# Mutations at the interface of a nanobody with a Neptunomonas DUF2927 protein

The target is a DUF2927 domain-containing protein from Neptunomonas, or possibly one domain of it: MRYTTVFLLCLVWQIAIAEEHWQKPEYIVQSFLEVALGSEFGGAKEIVHKWVKPVRILVTHQVGDEALHETLLDAHIAHLILITGHDIKRVQRAEQANVRLFFTRESLLIPLIKQHSGEASAAHERGAICLAGFRTNVADEIASASIYIPVDRARQKAKLLACIVEELTQVMGLPRDSDRVYPSVFNDKTPDDLLTGLDDILLRVLYDPRMRAGLNRKQVLNVTPDIVKDLDRQGLIKNAAFRVRKQGALYRYYQ

The starting binder is a nanobody (VHH): EVQLVESGGGLVKPGGSLRLSCAASGFTFSIYSMAWFRQAPGKEREFVSKINRIGLTEYADSVKGRFTISRDNAKNSLYLQMNSLRAEDTAVYYCARLSKRSPDGADIWGQGTLVTVSS

Predicted starting complex, target first:
Amino acid sequence: MRYTTVFLLCLVWQIAIAEEHWQKPEYIVQSFLEVALGSEFGGAKEIVHKWVKPVRILVTHQVGDEALHETLLDAHIAHLILITGHDIKRVQRAEQANVRLFFTRESLLIPLIKQHSGEASAAHERGAICLAGFRTNVADEIASASIYIPVDRARQKAKLLACIVEELTQVMGLPRDSDRVYPSVFNDKTPDDLLTGLDDILLRVLYDPRMRAGLNRKQVLNVTPDIVKDLDRQGLIKNAAFRVRKQGALYRYYQ
Amino acid sequence: EVQLVESGGGLVKPGGSLRLSCAASGFTFSIYSMAWFRQAPGKEREFVSKINRIGLTEYADSVKGRFTISRDNAKNSLYLQMNSLRAEDTAVYYCARLSKRSPDGADIWGQGTLVTVSS
């Protein structure tokens, strides 16, 4: 009996020393730079954008299964609130909304994007299953966003959940994809459909008070290491993968 | 070289069962989401089921409750257990590696395996 107890304790200690590569602070800092800052095509757009005002989402349904789509969306909204602490709600009237989200059809998609986001955004659609974008004010704060989910196309390509999760998360202020960010909904090559532990941490970095809208790359590098250090000290990085599965209702919905 | 090779298709009577297999090679199987698609003659290819890297699954409404997707990362293999088969399940079934970069949602496809459900 005494030797069996000692043996079990040794096994527990061995298991506890393992950690994932993405949990390293330098990897998290680089991952944040990749998904938050953008500069791939013209213009120096390496500026942090985030919401300061409450988010108010008007949902427009142009397809059936409205109750299912709202259930999926509301689950992700609740998860984002838990991670960021930001005030996010659905509204019923357009004048109350600063985000427009469309559950639509592929055949309606391009005209809808042209109407609400303009010609340039509609041209960008050709490389995407679903689309989202945001506009900023003079303080670089996100002021409005539009999200387009062609449900028929998304279902055909096995991407309905991914569209809801990724697009709404991107309009929180993480607008870029990168092959160097893994595991993540923002990975260009092997994306997850649901928020990962890394995604949870990136959202917490973005919505930390020290990460202000308008910061450039140099200023982001000055604050991000301290934010990551504080998250690590709180134990939030170590348990992030477990926490995201527990708090993310979509994980339970599709088991 | 990167390959997906399906097997296990055949002729089965309505109400019967088949198990499809897909052997993957030339890439790190365990980090990818994988899917089954099918294409009946004269129809567009349609989604059947997918499974992500951590084993979470999604199904098309037409197969939910009858089909079960699974993976074995140690064997680099993807499976589709098909039960209570119907005539409308007749199609060529394709194994696919899912990718964000492809406009089709998948960047690697198998050659397909034919499933015929007929009296």
């Amino acid at each position: 009996m005494r030797y069996t107890t000692v043996f079990l304790l040794c096994l527990v200690w061995q298991i506890a020393i393992a950690e994932e590569h993405w949990q390293k602070p330098e990897y998290i800092v680089q991952s944040f730079l990749e998904v938050a800052l953008g500069s791939e095509f013209g213009g120096a757009k390496e500026i942090v954008h985030k919401w300061v005002k409450p988010v108010r989402i008007l949902v427009t349904h142009q397809v059936g299964d409205e109750a299912l789509h709202e259930t999926l969306l509301d689950a992700h909204i609740a998860h984002l609130i838990l991670i960021t602490g930001h005030d996010i709600k659905r509204v019923q009237r357009a004048e109350q909304a600063n985000v427009r989200l469309f559950f639509t059809r592929e055949s309606l998609l391009i005209p809808l994007i042209k109407q609400h986001s303009g010609e340039a955004s509609a041209a960008h659609e050709r490389g995407a299953i679903c689309l989202a974008g945001f506009r900023t004010n003079v303080a670089d704060e996100i002021a409005s966003a539009s999200i387009y989910i062609p449900v028929d196309r998304a279902r055909q390509k096995a991407k309905l959940l991914a569209c809801i999760v990724e697009e709404l998360t991107q309009v929180m202020g993480l607008p870029r994809d990168s092959d160097r960010v893994y595991p993540s909904v923002f990975n260009d090559k092997t994306p997850d459909d649901l928020l990962t532990g890394l995604d949870d941490i990136l959202l917490r970095v973005l919505y930390d008070p020290r990460m202000r809208a308008g910061l450039n790359r140099k200023q982001v590098l000055n604050v991000t290491p301290d934010i990551v250090k504080d998250l690590d000290r709180q134990g939030l990085i170590k348990n992030a993968a477990f926490r995201v599965r527990k708090q993310g209702a979509l994980y339970r919905y599709y088991q | 070289e990167v390959q997906l090779v399906e097997s296990g298709g055949g002729l089965v009577k309505p109400g019967g069962s088949l198990r499809l297999s897909c052997a993957a090679s030339g890439f790190t199987f365990s980090i990818y989401s994988m899917a089954w698609f099918r294409q009946a003659p004269g129809k567009e290819r349609e989604f059947v089921s997918k499974i992500n890297r951590i084993g979470l699954t999604e199904y098309a409404d037409s197969v939910k409750g009858r089909f079960t997707i699974s993976r074995d990362n140690a064997k680099n293999s993807l499976y589709l257990q098909m039960n209570s088969l119907r005539a409308e399940d007749t199609a060529v079934y394709y194994c696919a590696r899912l990718s964000k970069r492809s406009p089709d949602g998948a960047d690697i496809w198998g050659q397909g395996t034919l499933v015929t459900v007929s009296s």

Residues are numbered sequentially along each chain, not by an antibody scheme. The structures and binding effects described here, however reasonable, are computed rather than measured.

The site consists mostly of target loops. It offers acidic side chains, including Glu166, Asp177, Asp179, Asp188, Asp192 and Asp193, and the aromatic rings of Tyr182, Tyr251 and Tyr254. The nanobody meets it with all three CDRs and part of its framework. Each mutant is made from, and compared with, the running best, initially the starting design.

## Thr57Leu

The calculation is essentially indifferent to Thr57Leu in CDR2, and the mutation is not kept. Threonine only grazes target Tyr254 and Gln255, and leucine likewise brushes Tyr254, so the added hydrophobic bulk apparently finds little use.

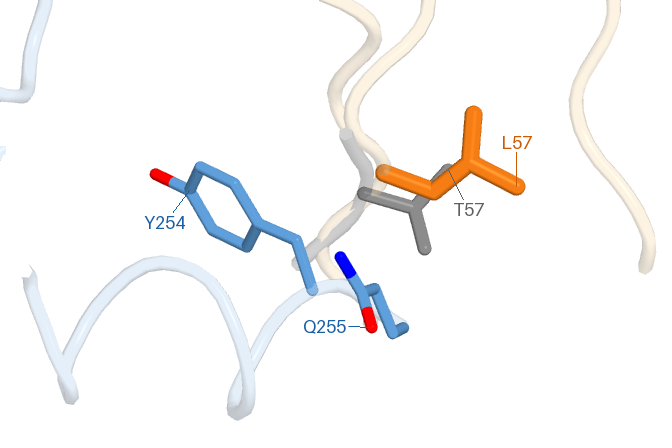
Thr57Leu is shown with the old side chain in gray, the new one in orange, and target Tyr254 and Gln255 in blue. Each close-up shows one of several predicted models, with close polar atoms joined by dashes; the description keeps to bonds found in a majority of the models.

## Ile31Leu

Ile31Leu in CDR1 is disfavored and set aside. Isoleucine rests against target Tyr182 and Thr190, whereas the mutant cannot be placed reliably. Since the side chains are isomers, the position of the branch may matter here.

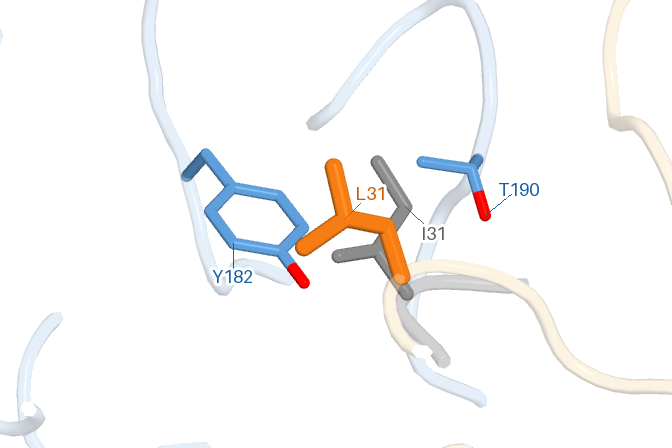
Ile31Leu is shown beside target Tyr182 and Thr190.

## Leu56His

The calculation disfavors Leu56His in CDR2, so leucine stays. It lies against target Tyr251, a contact that a more polar imidazole may suit less well. The mutant's own placement is uncertain.

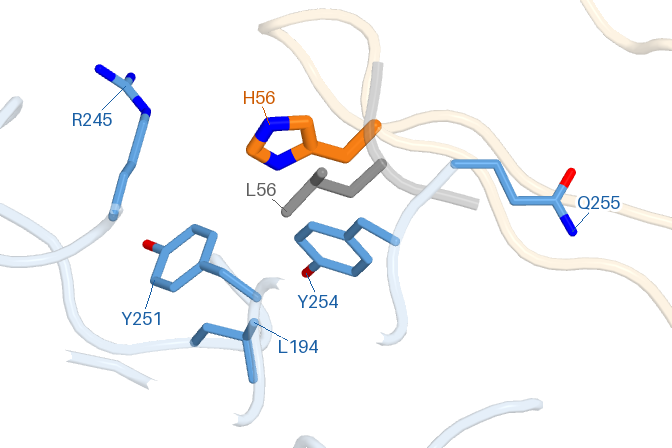
Leu56His appears among target Leu194, Arg245, Tyr251, Tyr254 and Gln255.

## Lys50Asp

Lys50Asp in CDR2 is strongly disfavored and is discarded. Lysine forms a salt bridge with target Asp193, leans on target Ala158 and donates a hydrogen bond to its backbone. The mutant has no dependable bound structure, but a short carboxylate would presumably forfeit the hydrogen bond and be repelled by Asp193.

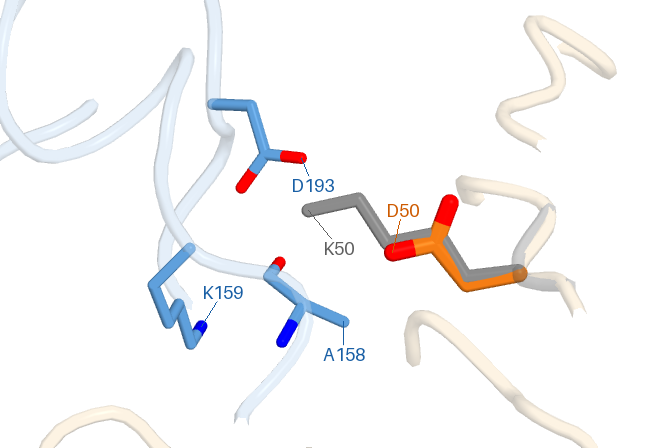
Lys50Asp is overlaid on the earlier pose, near target Ala158, Lys159 and Asp193.

## Lys100Thr

In CDR3, Lys100Thr is heavily disfavored, and lysine is retained. It pairs with target Glu166 and Asp177, hydrogen-bonds to the backbone of target Val185, and lies along target Asp177, Asp188 and Pro191. Threonine, short and uncharged, probably cannot serve this acidic pocket, although its contacts remain unresolved.

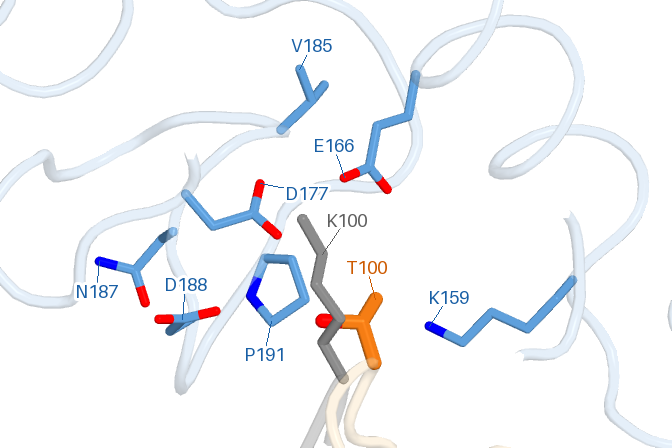
Lys100Thr is shown with target residues including Glu166, Asp177, Val185, Asp188 and Pro191.

## Arg101Tyr

Arg101Tyr, at the next CDR3 position, is disfavored by the calculation and dropped. Arginine makes a salt bridge with target Asp179, which a neutral ring cannot reproduce. That loss is a plausible cause, though the mutant yields no trustworthy pose.

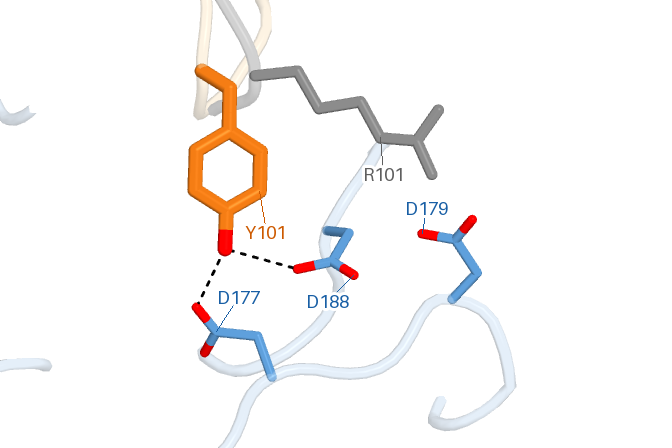
Arg101Tyr is shown near target Asp177, Asp179 and Asp188.

## Arg101Lys

Arg101Lys is neither favored nor disfavored to any clear degree, leaving the running best unchanged. Lysine preserves the salt bridge with target Asp179 and also touches target Asp188, while binder Tyr32 loses its contact with target Lys189. Alongside the tyrosine result, this suggests that position 101 needs a positive charge more than arginine itself.

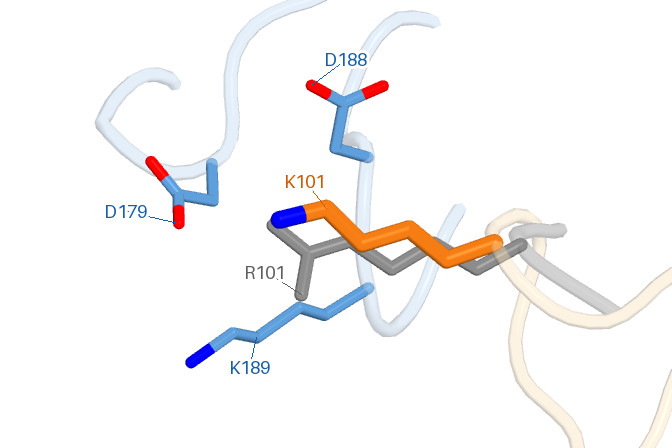
Arg101Lys is shown near target Asp179, Asp188 and Lys189.

## Arg53Thr

The calculation strongly disfavors Arg53Thr in CDR2, and it is not adopted. Arginine lies against target Tyr182, Pro183 and Asp192, forming a salt bridge with the last. The mutant cannot be positioned with confidence, and threonine likely lacks both the reach and the charge required.

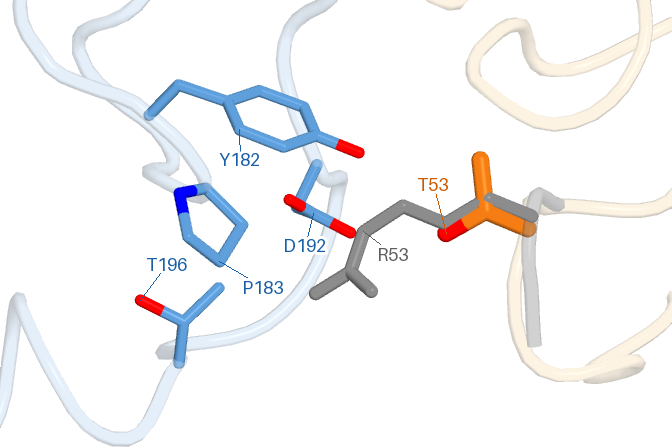
Arg53Thr is overlaid on the earlier pose, with target Tyr182, Pro183, Asp192 and Thr196.

## Arg53Phe

Arg53Phe is also sharply disfavored, so arginine remains. A phenyl ring could in principle cover target Tyr182 and Pro183, but it cannot pair with target Asp192, and no reliable complex emerges. Bulk alone therefore seems insufficient.

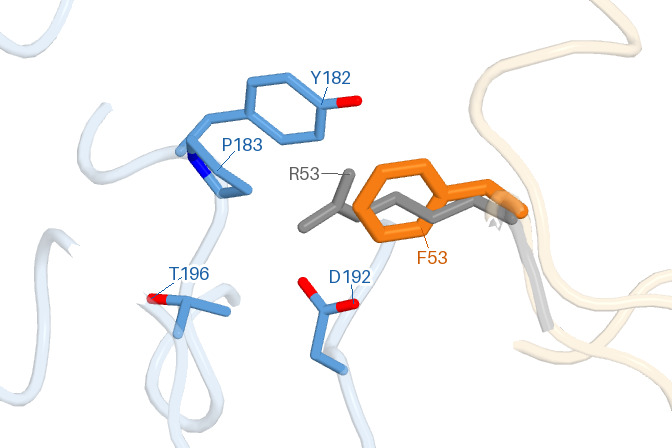
Arg53Phe is superimposed on the earlier pose, beside target Tyr182, Pro183, Asp192 and Thr196.

## Arg53Val and Gly105Tyr

Together, Arg53Val and Gly105Tyr are strongly disfavored, and neither is kept. Valine removes the charge that pairs with target Asp192. In CDR3, Gly105 only skims target Ile129, Lys157 and Lys159, where a tyrosine might be crowded. The other position 53 mutants suggest that losing arginine could suffice, but the pose is uncertain and the effects cannot be separated.

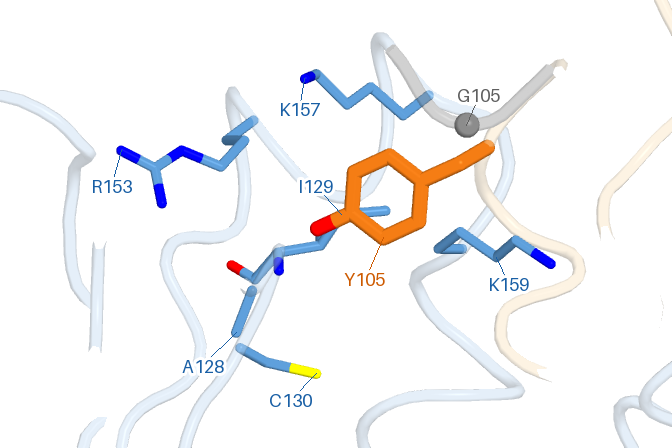
Gly105Tyr is overlaid on the earlier pose, with target residues including Ile129, Lys157 and Lys159.

## Leu56Asn and Ser99Arg

Leu56Asn with Ser99Arg is disfavored by a wide margin, and the running best stands. Asparagine replaces the hydrophobic partner of target Tyr251 with a polar one. Arginine adds bulk in CDR3, where serine lightly touches target Asp188 and Lys189. Either could be responsible, and the mutant's geometry is too uncertain to decide.

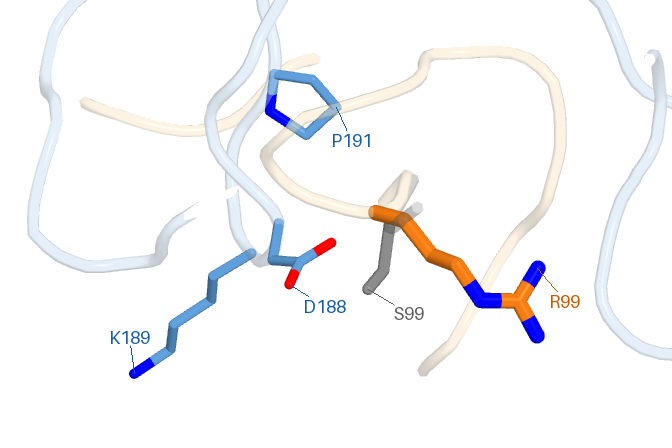
Ser99Arg is superimposed on the earlier pose, near target Asp188, Lys189 and Pro191.

## Tyr59Phe and Pro103Ser

The calculation favors Tyr59Phe with Pro103Ser, and this mutant becomes the running best. In CDR2, Tyr59 has no persistent target contact, whereas phenylalanine settles against target Gln255. In CDR3, serine retains proline's backbone hydrogen bond to target Lys157 and adds contact with target Gly127. Closer packing at either position may contribute, but neither mutation is tested alone.

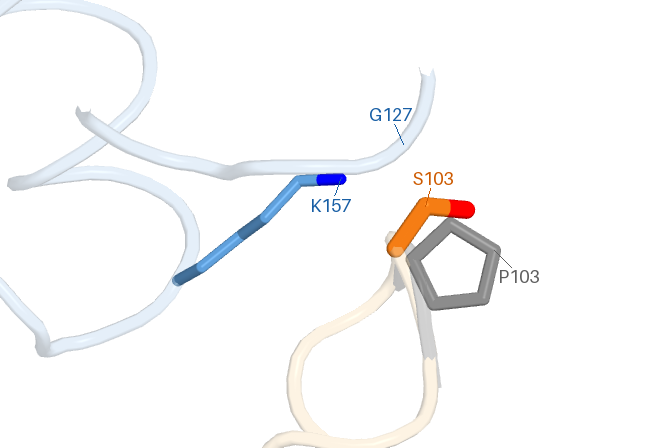
Pro103Ser is shown with target Gly127 and Lys157.

## Ser102Gly

Ser102Gly in CDR3 is favored and joins the running best. Neither serine nor glycine contacts the target steadily, so direct interactions do not explain the result. Elsewhere, binder Ser99 gains a hydrogen bond to the backbone of target Lys189, and binder Ser103 loses contact with target Gly127. Glycine's backbone freedom may let the loop settle differently.

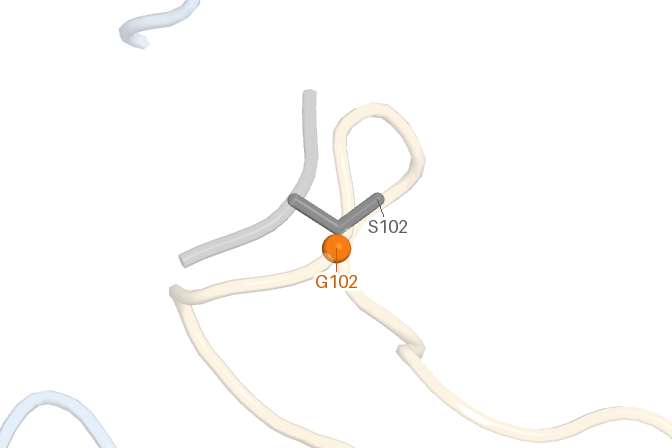
Ser102Gly is shown with no target residue close enough to be drawn.

## Ile31Ala and Arg101Lys

The combination of Ile31Ala and Arg101Lys is strongly disfavored and is not carried forward. Alanine scarcely reaches target Tyr182 and Thr190, against which isoleucine fits. Lysine keeps the interactions that arginine now has, a salt bridge with target Asp179 and contact with target Asp188.

Binder Lys100 gains contact with target Asn187, but hydrogen bonds to the target backbone disappear: those from binder Thr57 to Gln255, and from binder Ser99 to Asp188 and Lys189. Because Arg101Lys alone is about neutral in the starting design, Ile31Ala is the likelier cause, although the background has since changed.

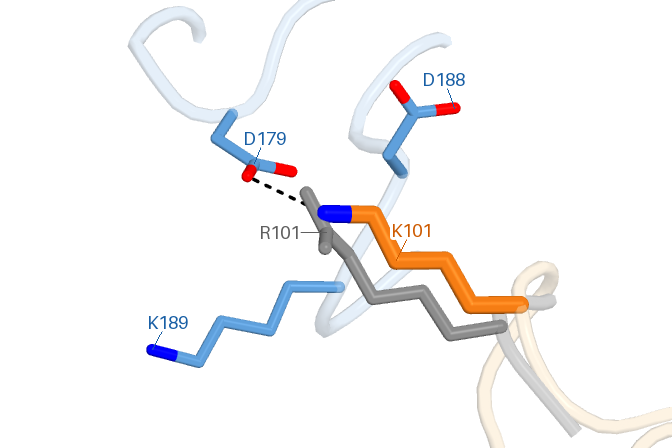
Arg101Lys appears with target Asp179, Asp188 and Lys189.

## Glu58Leu

Glu58Leu in CDR2 is favored by the calculation and gives a new running best. Glutamate holds a negative charge close to target Asp193, whereas leucine rests against target Tyr254. The mutation probably both relieves repulsion and adds hydrophobic contact.

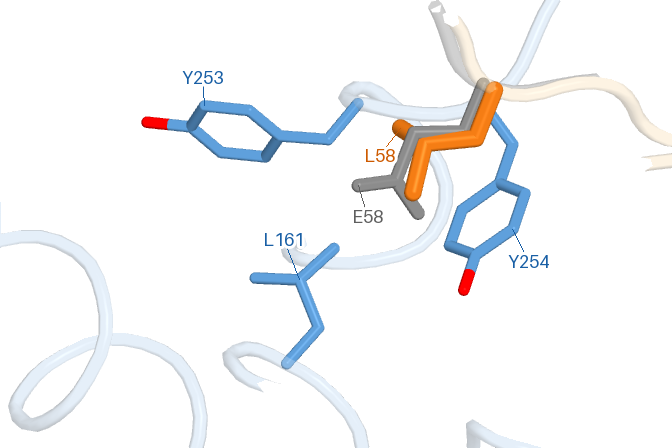
Glu58Leu is shown among target Leu161, Tyr253 and Tyr254.

## The resulting design and the target's preferences

The best design overall carries Glu58Leu, Tyr59Phe, Ser102Gly and Pro103Ser: EVQLVESGGGLVKPGGSLRLSCAASGFTFSIYSMAWFRQAPGKEREFVSKINRIGLTLFADSVKGRFTISRDNAKNSLYLQMNSLRAEDTAVYYCARLSKRGSDGADIWGQGTLVTVSS

It is strongly favored over the starting design, and its interface is predicted with confidence.

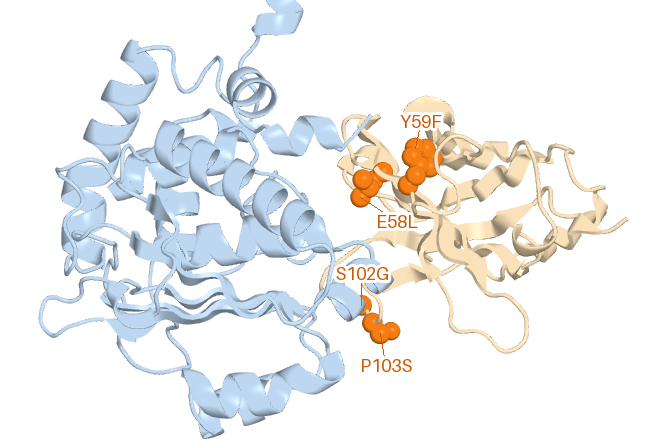
The whole complex is shown with the target in pale blue, the binder in pale orange and the mutated side chains as orange spheres.

The predictions favor a binder that answers the target's acidic residues with long, positive side chains. Binder Lys50 pairs with Asp193, Arg53 with Asp192, and Lys100 with Glu166, Asp177 and Asp188. Opposite target Asp179, binder position 101 accepts arginine or, at least in the starting design, lysine.

Around these charges, the predictions favor hydrophobic side chains against the target's tyrosines: binder Ile31 on Tyr182, Leu56 on Tyr251, and Leu58 on Tyr254. They also favor glycine at binder position 102, and binder Phe59 and Ser103 as a pair. In the modelled complex, binder Thr57 and Ser99 add hydrogen bonds to the target backbone.

The changes to avoid, by these predictions, are removing or reversing the positive charges, reshaping or probably shortening binder Ile31, making binder position 56 polar, and placing a carboxylate near target Asp193. Charge matching is local, however, since binder Asp104 forms a predicted salt bridge with target Lys157.